The surface covered by this minibinder took in a short helix near the target's N-terminus, several strand residues and a loop rich in glycine and glutamate. The target was a head-tail adaptor protein from Rhizorhabdus, or possibly one domain of it, and the 92-residue binder met it with helices 2, 3 and 4. All structures and outcomes here were computed, with a model's rating of the interface standing in for measured binding.

Target: MLDAVTLERLGDPILYTPSGAGVGSPIPMKAFVDHSEGVESFGATGAIVGERTVELHKTLVPARPDAQCVVRLVDLGQDFTPIDPRSDESGNWWVCKLKLKR

Starting binder: SPATLRRVLKIIENGDPKGAEQLVNEFRNALKAMKKAGASDGEITAMIDFIAEAFNFAKQLAVKFRGDKDKKRLAIALTDSIARNVRIVLRQ

Backbone model:
């Protein structure tokens, strides 16, 4: 219950294209996106400290993401490829790094 | 909350990373205290709604200040930090 509320209120809008034979309609959903400008960026420098990441809820994305999936960050208008997918400790989330798709 | 929104605006307009950190800590500590006190899901949801106003306003300010690299960066960092800290507290 709280996962859904938190995702709906604090998540970013994305369009997710699952892996397939190169065919599929993007699926609108919410995900947690971290632009690598987090709390350590509040320090003296504010430097970017890592790659952009996404957390995808497994009820919305049941299959493990792979390099043929596409994550479009709607607010940026840019497509990304998920890399290094991991399940979080709860088992409810895929956590991925995002590589810009050219 | 008008007072919270004015606070967010001042943080971003002034390029105040310590003010941003303080605001996030206050949200995190409020949620932690509610969990420790046994607050209901409804009460926690209402606090999430309160926090989300600040979150959404900071997102708007990132767009408004897109021509100011430092202010844009701070606004984005604030939104990322809010969402991350709420998740951390609620998943404990």
């Amino acid at each position: 219950m709280l996962d859904a509320v938190t995702l709906e209120r604090l998540g970013d809008p994305i369009l997710y294209t699952p892996s397939g034979a190169g065919v599929g309609s993007p699926i609108p959903m919410k995900a947690f996106v971290d632009h690598s400008e987090g709390v350590e960026s509040f320090g003296a420098t504010g430097a970017i400290v890592g790659e952009r990441t996404v957390e995808l809820h497994k009820t919305l994305v049941p299959a493990r993401p792979d390099a043929q999936c596409v994550v479009r960050l709607v607010d940026l208008g840019q497509d990304f490829t998920p890399i290094d997918p991991r399940s979080d400790e709860s088992g409810n989330w895929w956590v991925c790094k995002l590589k810009l798709k050219r | 909350s008008p007072a919270t929104l004015r606070r967010v605006l001042k943080i971003i307009e002034n390029g105040d990373p310590k003010g941003a950190e303080q605001l996030v800590n206050e949200f995190r500590n409020a949620l932690k205290a509610m969990k420790k006190a046994g607050a209901s899901d409804g009460e926690i949801t209402a606090m999430i709604d309160f926090i989300a106003e600040a979150f959404n306003f900071a997102k708007q300010l990132a767009v408004k200040f897109r021509g100011d690299k430092d202010k844009k960066r701070l606004a984005i960092a604030l939104t990322d930090s809010i969402a991350r800290n709420v998740r951390i507290v609620l998943r404990q």

The first mutant was A52L, in binder helix 3, where the alanine lay against target Arg9. It scored far below the starting design. The model could not place the binder reliably, so no new contacts could be read, but there was probably too little room for leucine.

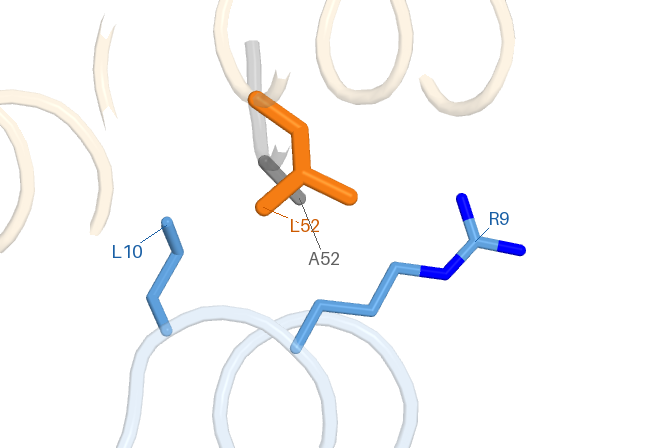
A52L beside target Arg9 and Leu10, with the old side chain gray, the new one orange and target residues blue. Only one of the repeated predictions is pictured each time, with dashes for its possible hydrogen bonds; some don't hold up in repeat predictions, and the text doesn't count them.

N56Q lengthened a helix 3 side chain that only grazed target Arg9. Predicted binding was unchanged. The glutamine hydrogen-bonded to the Arg9 backbone, and binder Arg84 gained a salt bridge to target Glu40, but the new contacts brought no net benefit.

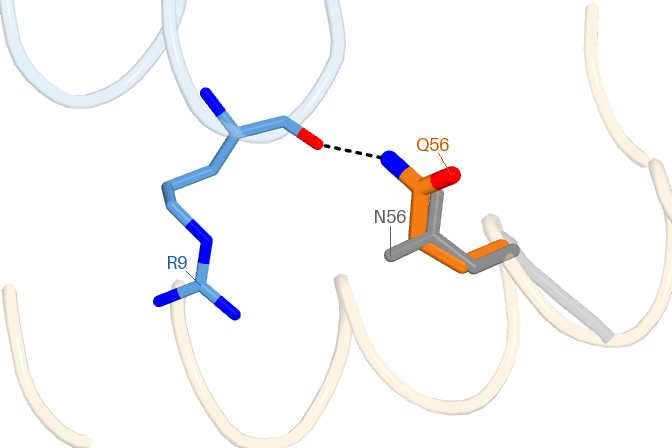
N56Q with target Arg9.

F55W, also in helix 3, replaced a phenylalanine resting on target Leu10. The modelled interaction got stronger, and this mutant became the running best. Tryptophan kept Leu10 and reached Gly11, while binder Ala77 picked up target Val39. The larger ring probably covered more of the nonpolar surface at the end of the target helix.

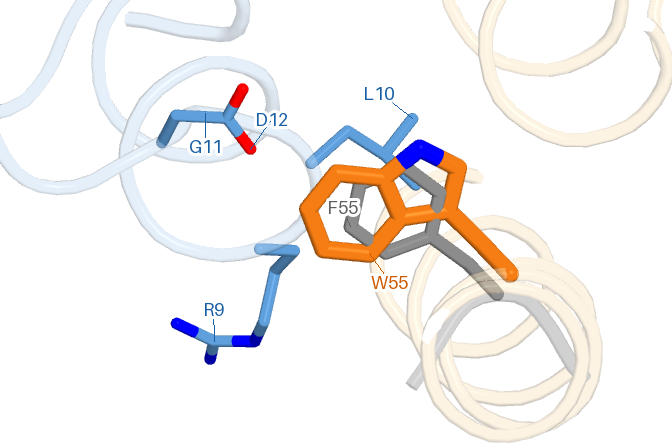
F55W near target Arg9, Leu10, Gly11 and Asp12.

With Trp55 in place, R73S shortened a helix 4 arginine that brushed target Glu37, Gly38 and Val39. The mutant scored level with the running best. Serine hydrogen-bonded to Glu37, perhaps making up for the arginine's loose contacts.

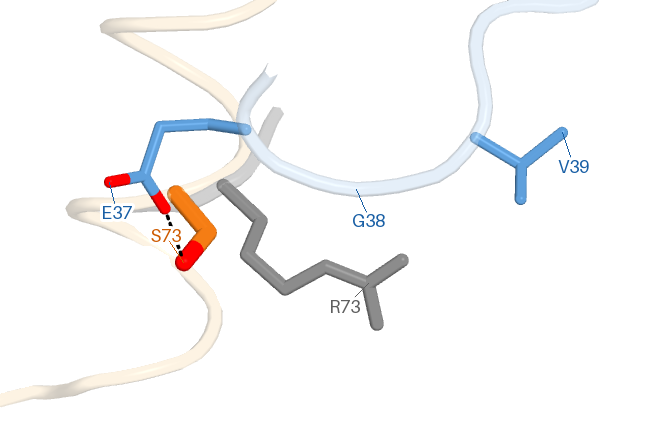
R73S alongside target Glu37, Gly38 and Val39.

R84K altered the helix 4 residue that formed a salt bridge with target Asp34. Predicted binding stayed about the same. Lysine preserved the bridge and also touched Thr45, suggesting that either long, positive side chain could serve.

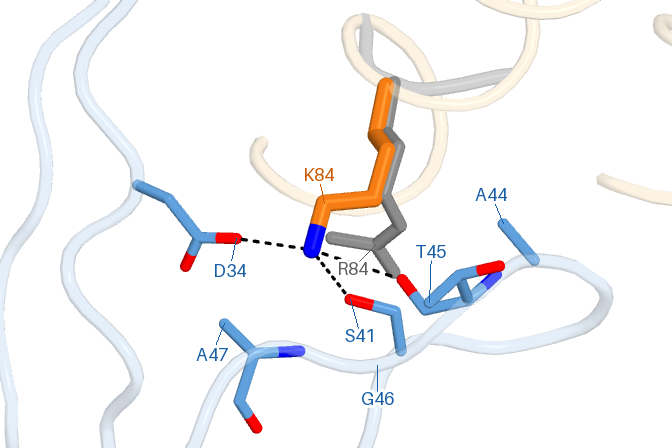
R84K with target Asp34, Thr45 and nearby residues.

R73K put lysine in place of the arginine that skimmed target Glu37 through Val39. The score made no real distinction between this mutant and the running best. Lysine made only a faint contact with Glu37. Together with the serine result, this implied that position 73 contributed little in this design.

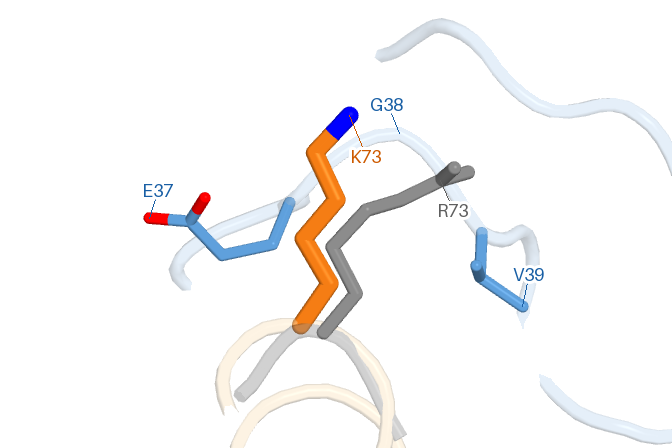
R73K next to target Glu37, Gly38 and Val39.

R91Q lay at the end of helix 4, where arginine formed salt bridges with target Glu55 and Asp88 and leaned on Trp93. The mutation was predicted to impair binding. Glutamine hardly reached Asp88 and Trp93, and binder Ala77 lost target Phe42. A shorter, neutral side chain was probably a poor match for this acidic patch.

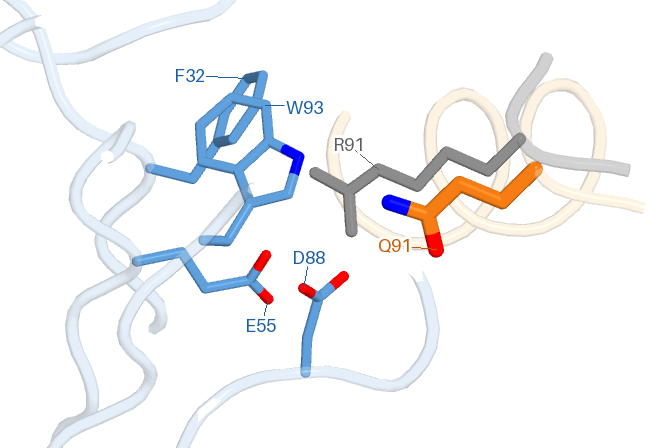
R91Q among target Phe32, Glu55, Asp88 and Trp93.

R84T placed a small polar residue where binder arginine had paired with target Asp34. This mutant was inferior to the running best by the score. Threonine scarcely met the aspartate. Since lysine had been tolerated, the position appeared to need positive charge and the length to deliver it.

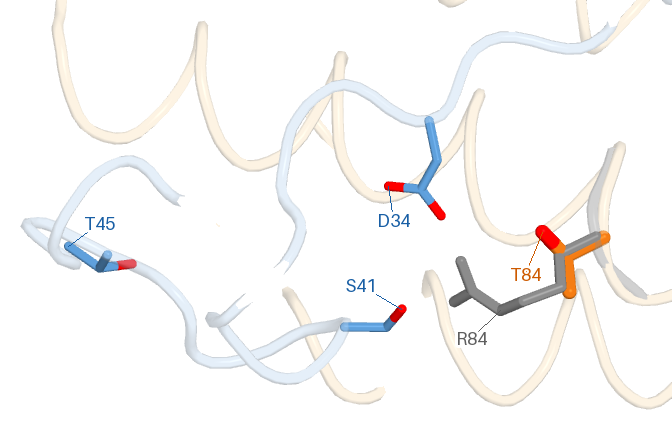
R84T with target Asp34, Ser41 and Thr45.

In helix 3, K59H exchanged a lysine that bridged two target carboxylates, Asp12 and Asp75. Predicted binding was reduced. Histidine made only a hydrogen bond to Asp75; being shorter and mostly uncharged, it probably could not satisfy both acids. A new salt bridge between binder Arg73 and target Glu37 did not compensate.

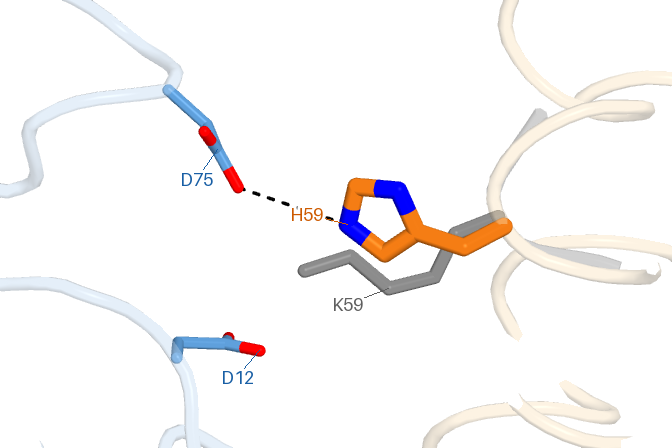
K59H with target Asp12 and Asp75.

R91V put a small hydrophobic residue in place of the arginine engaging target Glu55, Asp88 and Trp93. The modelled interaction got weaker. Valine made no salt bridges and only glancing contacts with Ser90 and Trp93. Both polar and nonpolar replacements had now fallen short, pointing to the arginine's charge and reach.

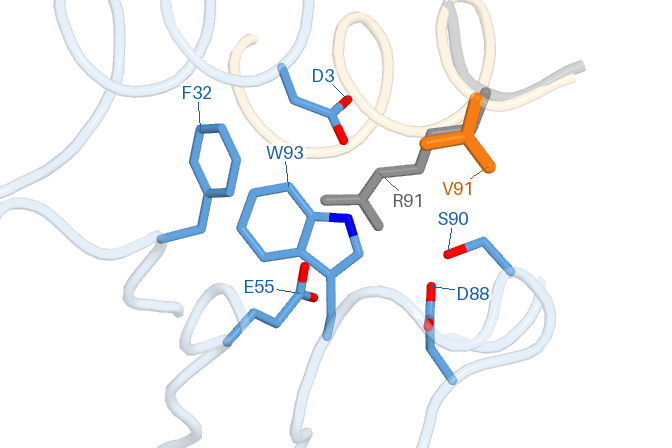
R91V near target Glu55, Asp88, Ser90 and Trp93.

S81D introduced a negative charge in helix 4, at a serine that touched target Phe42. Predicted binding held steady. Aspartate had no lasting contact with the target, so the serine's contact seemed dispensable.

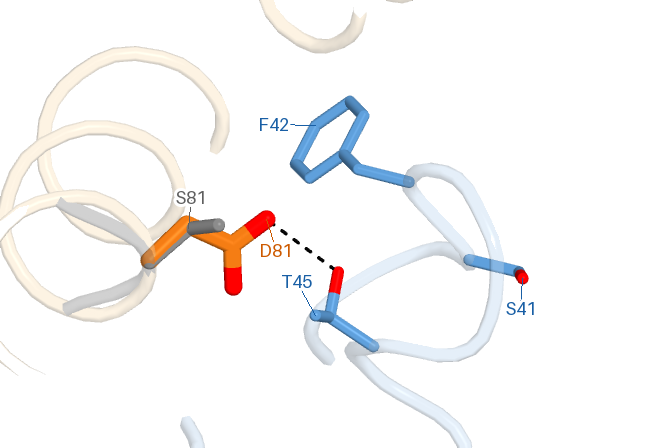
S81D beside target Ser41, Phe42 and Thr45.

L74N made a polar residue of a helix 4 leucine that also sat against target Phe42. The mutant scored on a par with the running best. Asparagine nearly lost the ring, and binder Glu21 and Ser81 left it, but binder Ile11 now met it. The contacts around this target loop apparently could rearrange at little cost.

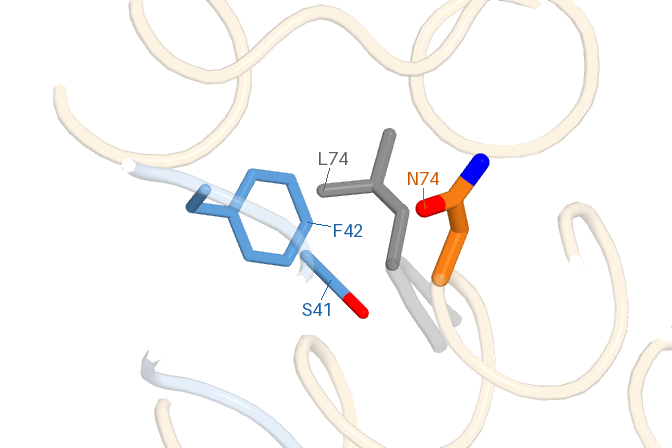
L74N with target Ser41 and Phe42.

L90G removed a helix 4 side chain that lightly touched target Leu2 and Thr6. It scored below the running best. Glycine just brushed Leu2 and Asp3, while three other binder residues lost contacts: Ile44 with target Leu2, Trp55 with Gly11 and Leu74 with Phe42. The cost may have been indirect, since glycine tends to destabilize helices and the leucine may have supported neighboring side chains.

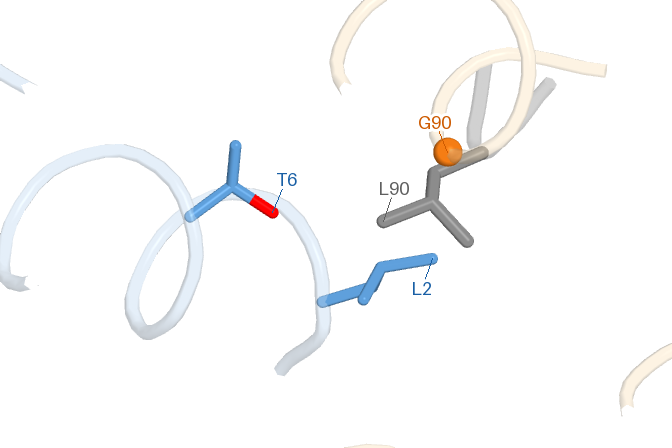
L90G near target Leu2 and Thr6.

W55V substituted valine for the binder tryptophan covering target Leu10 and Gly11. Predicted binding was reduced. Valine touched only Leu10, and nearby binder Lys59 lost its salt bridge to target Asp75. Tryptophan had outscored both phenylalanine and valine, consistent with a site that rewarded a broad nonpolar side chain.

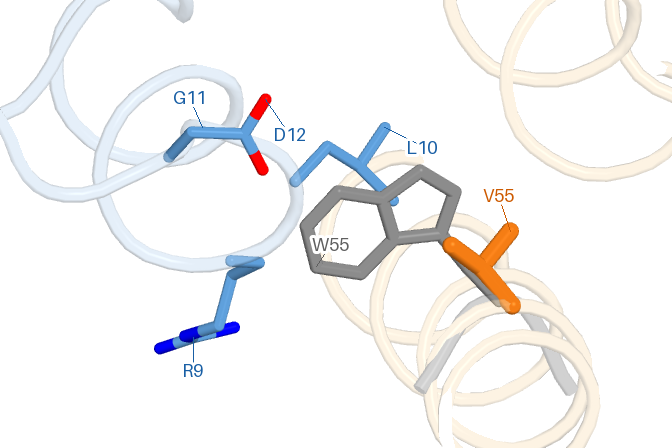
W55V with target Arg9, Leu10, Gly11 and Asp12.

I48Q changed a helix 3 isoleucine nestled against target Val5 and Arg9. The mutant was far inferior by the score. No dependable bound arrangement emerged, leaving the cause uncertain. A polar amide would plausibly be ill suited to a spot formed by valine and the hydrocarbon portion of arginine.

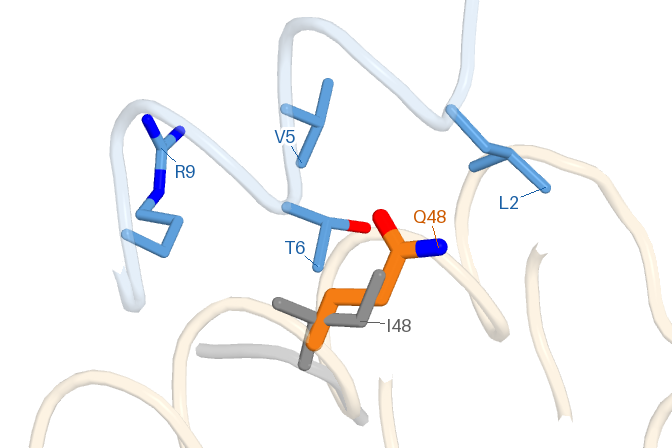
I48Q laid onto the earlier design's pose, with target Leu2, Val5, Thr6 and Arg9.

E21R reversed the charge of a helix 2 residue that lay against target Phe42. It was predicted to improve binding and became the running best. Arginine hydrogen-bonded to the backbone of target Val39 and lay along Val39 and Glu40. Binder Ala20 switched from Phe42 to Val39, and binder Arg73 gained Phe42 and a salt bridge to Glu37, although the Trp55 contact with Gly11 and the Ser81 contact with Phe42 disappeared. A positive side chain probably suited this acidic loop better than glutamate had.

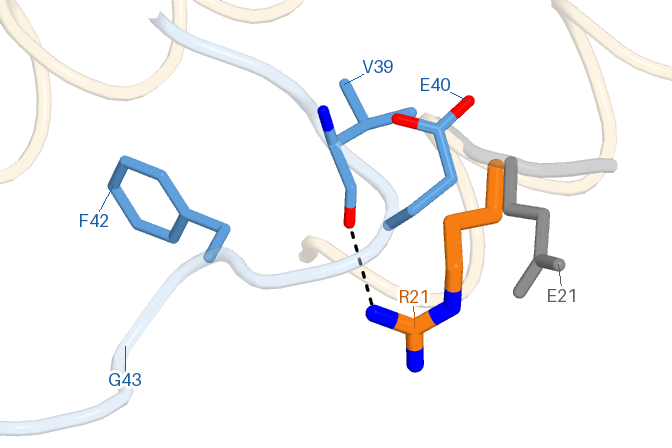
E21R beside target Val39, Glu40, Phe42 and Gly43.

The best design overall carried F55W+E21R. It was superior to the starting design by the score, and its interface was predicted with confidence.

Final binder: SPATLRRVLKIIENGDPKGARQLVNEFRNALKAMKKAGASDGEITAMIDFIAEAWNFAKQLAVKFRGDKDKKRLAIALTDSIARNVRIVLRQ

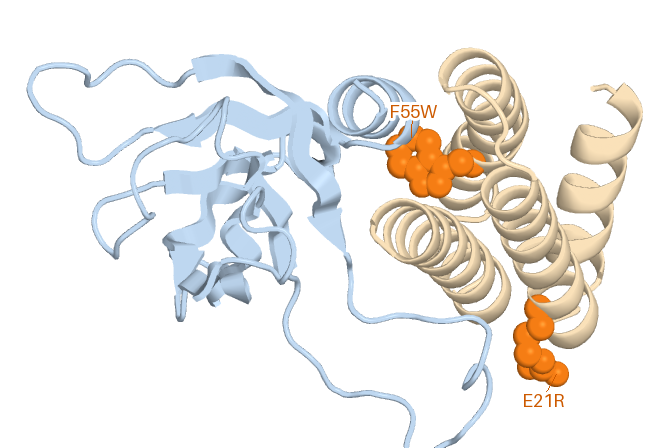
The final complex, with the target pale blue, the binder pale orange and the side chains that differ from the start as orange spheres.

Against the target's N-terminal helix, the predictions favored a close nonpolar fit from binder helix 3: isoleucine at 48 against Val5 and Arg9, a small alanine at 52, and a large tryptophan at 55 over Leu10. Glutamine at 48 and leucine at 52 were the substitutions most to be avoided. Valine at 55 and glycine at 90, in helix 4, were also disfavored.

Against the target's acidic residues, the predictions favored long, positive binder side chains: lysine at 59 for Asp12 and Asp75, arginine or lysine at 84 for Asp34, arginine at 91 for Glu55 and neighboring Trp93, and arginine at 21 along Val39 and Glu40. Every shorter, neutral replacement tried at 59, 84 or 91 reduced predicted binding. Positions 56, 73, 74 and 81 tolerated the mutations tested, though all were tried before Arg21 rearranged the contacts with the target loop.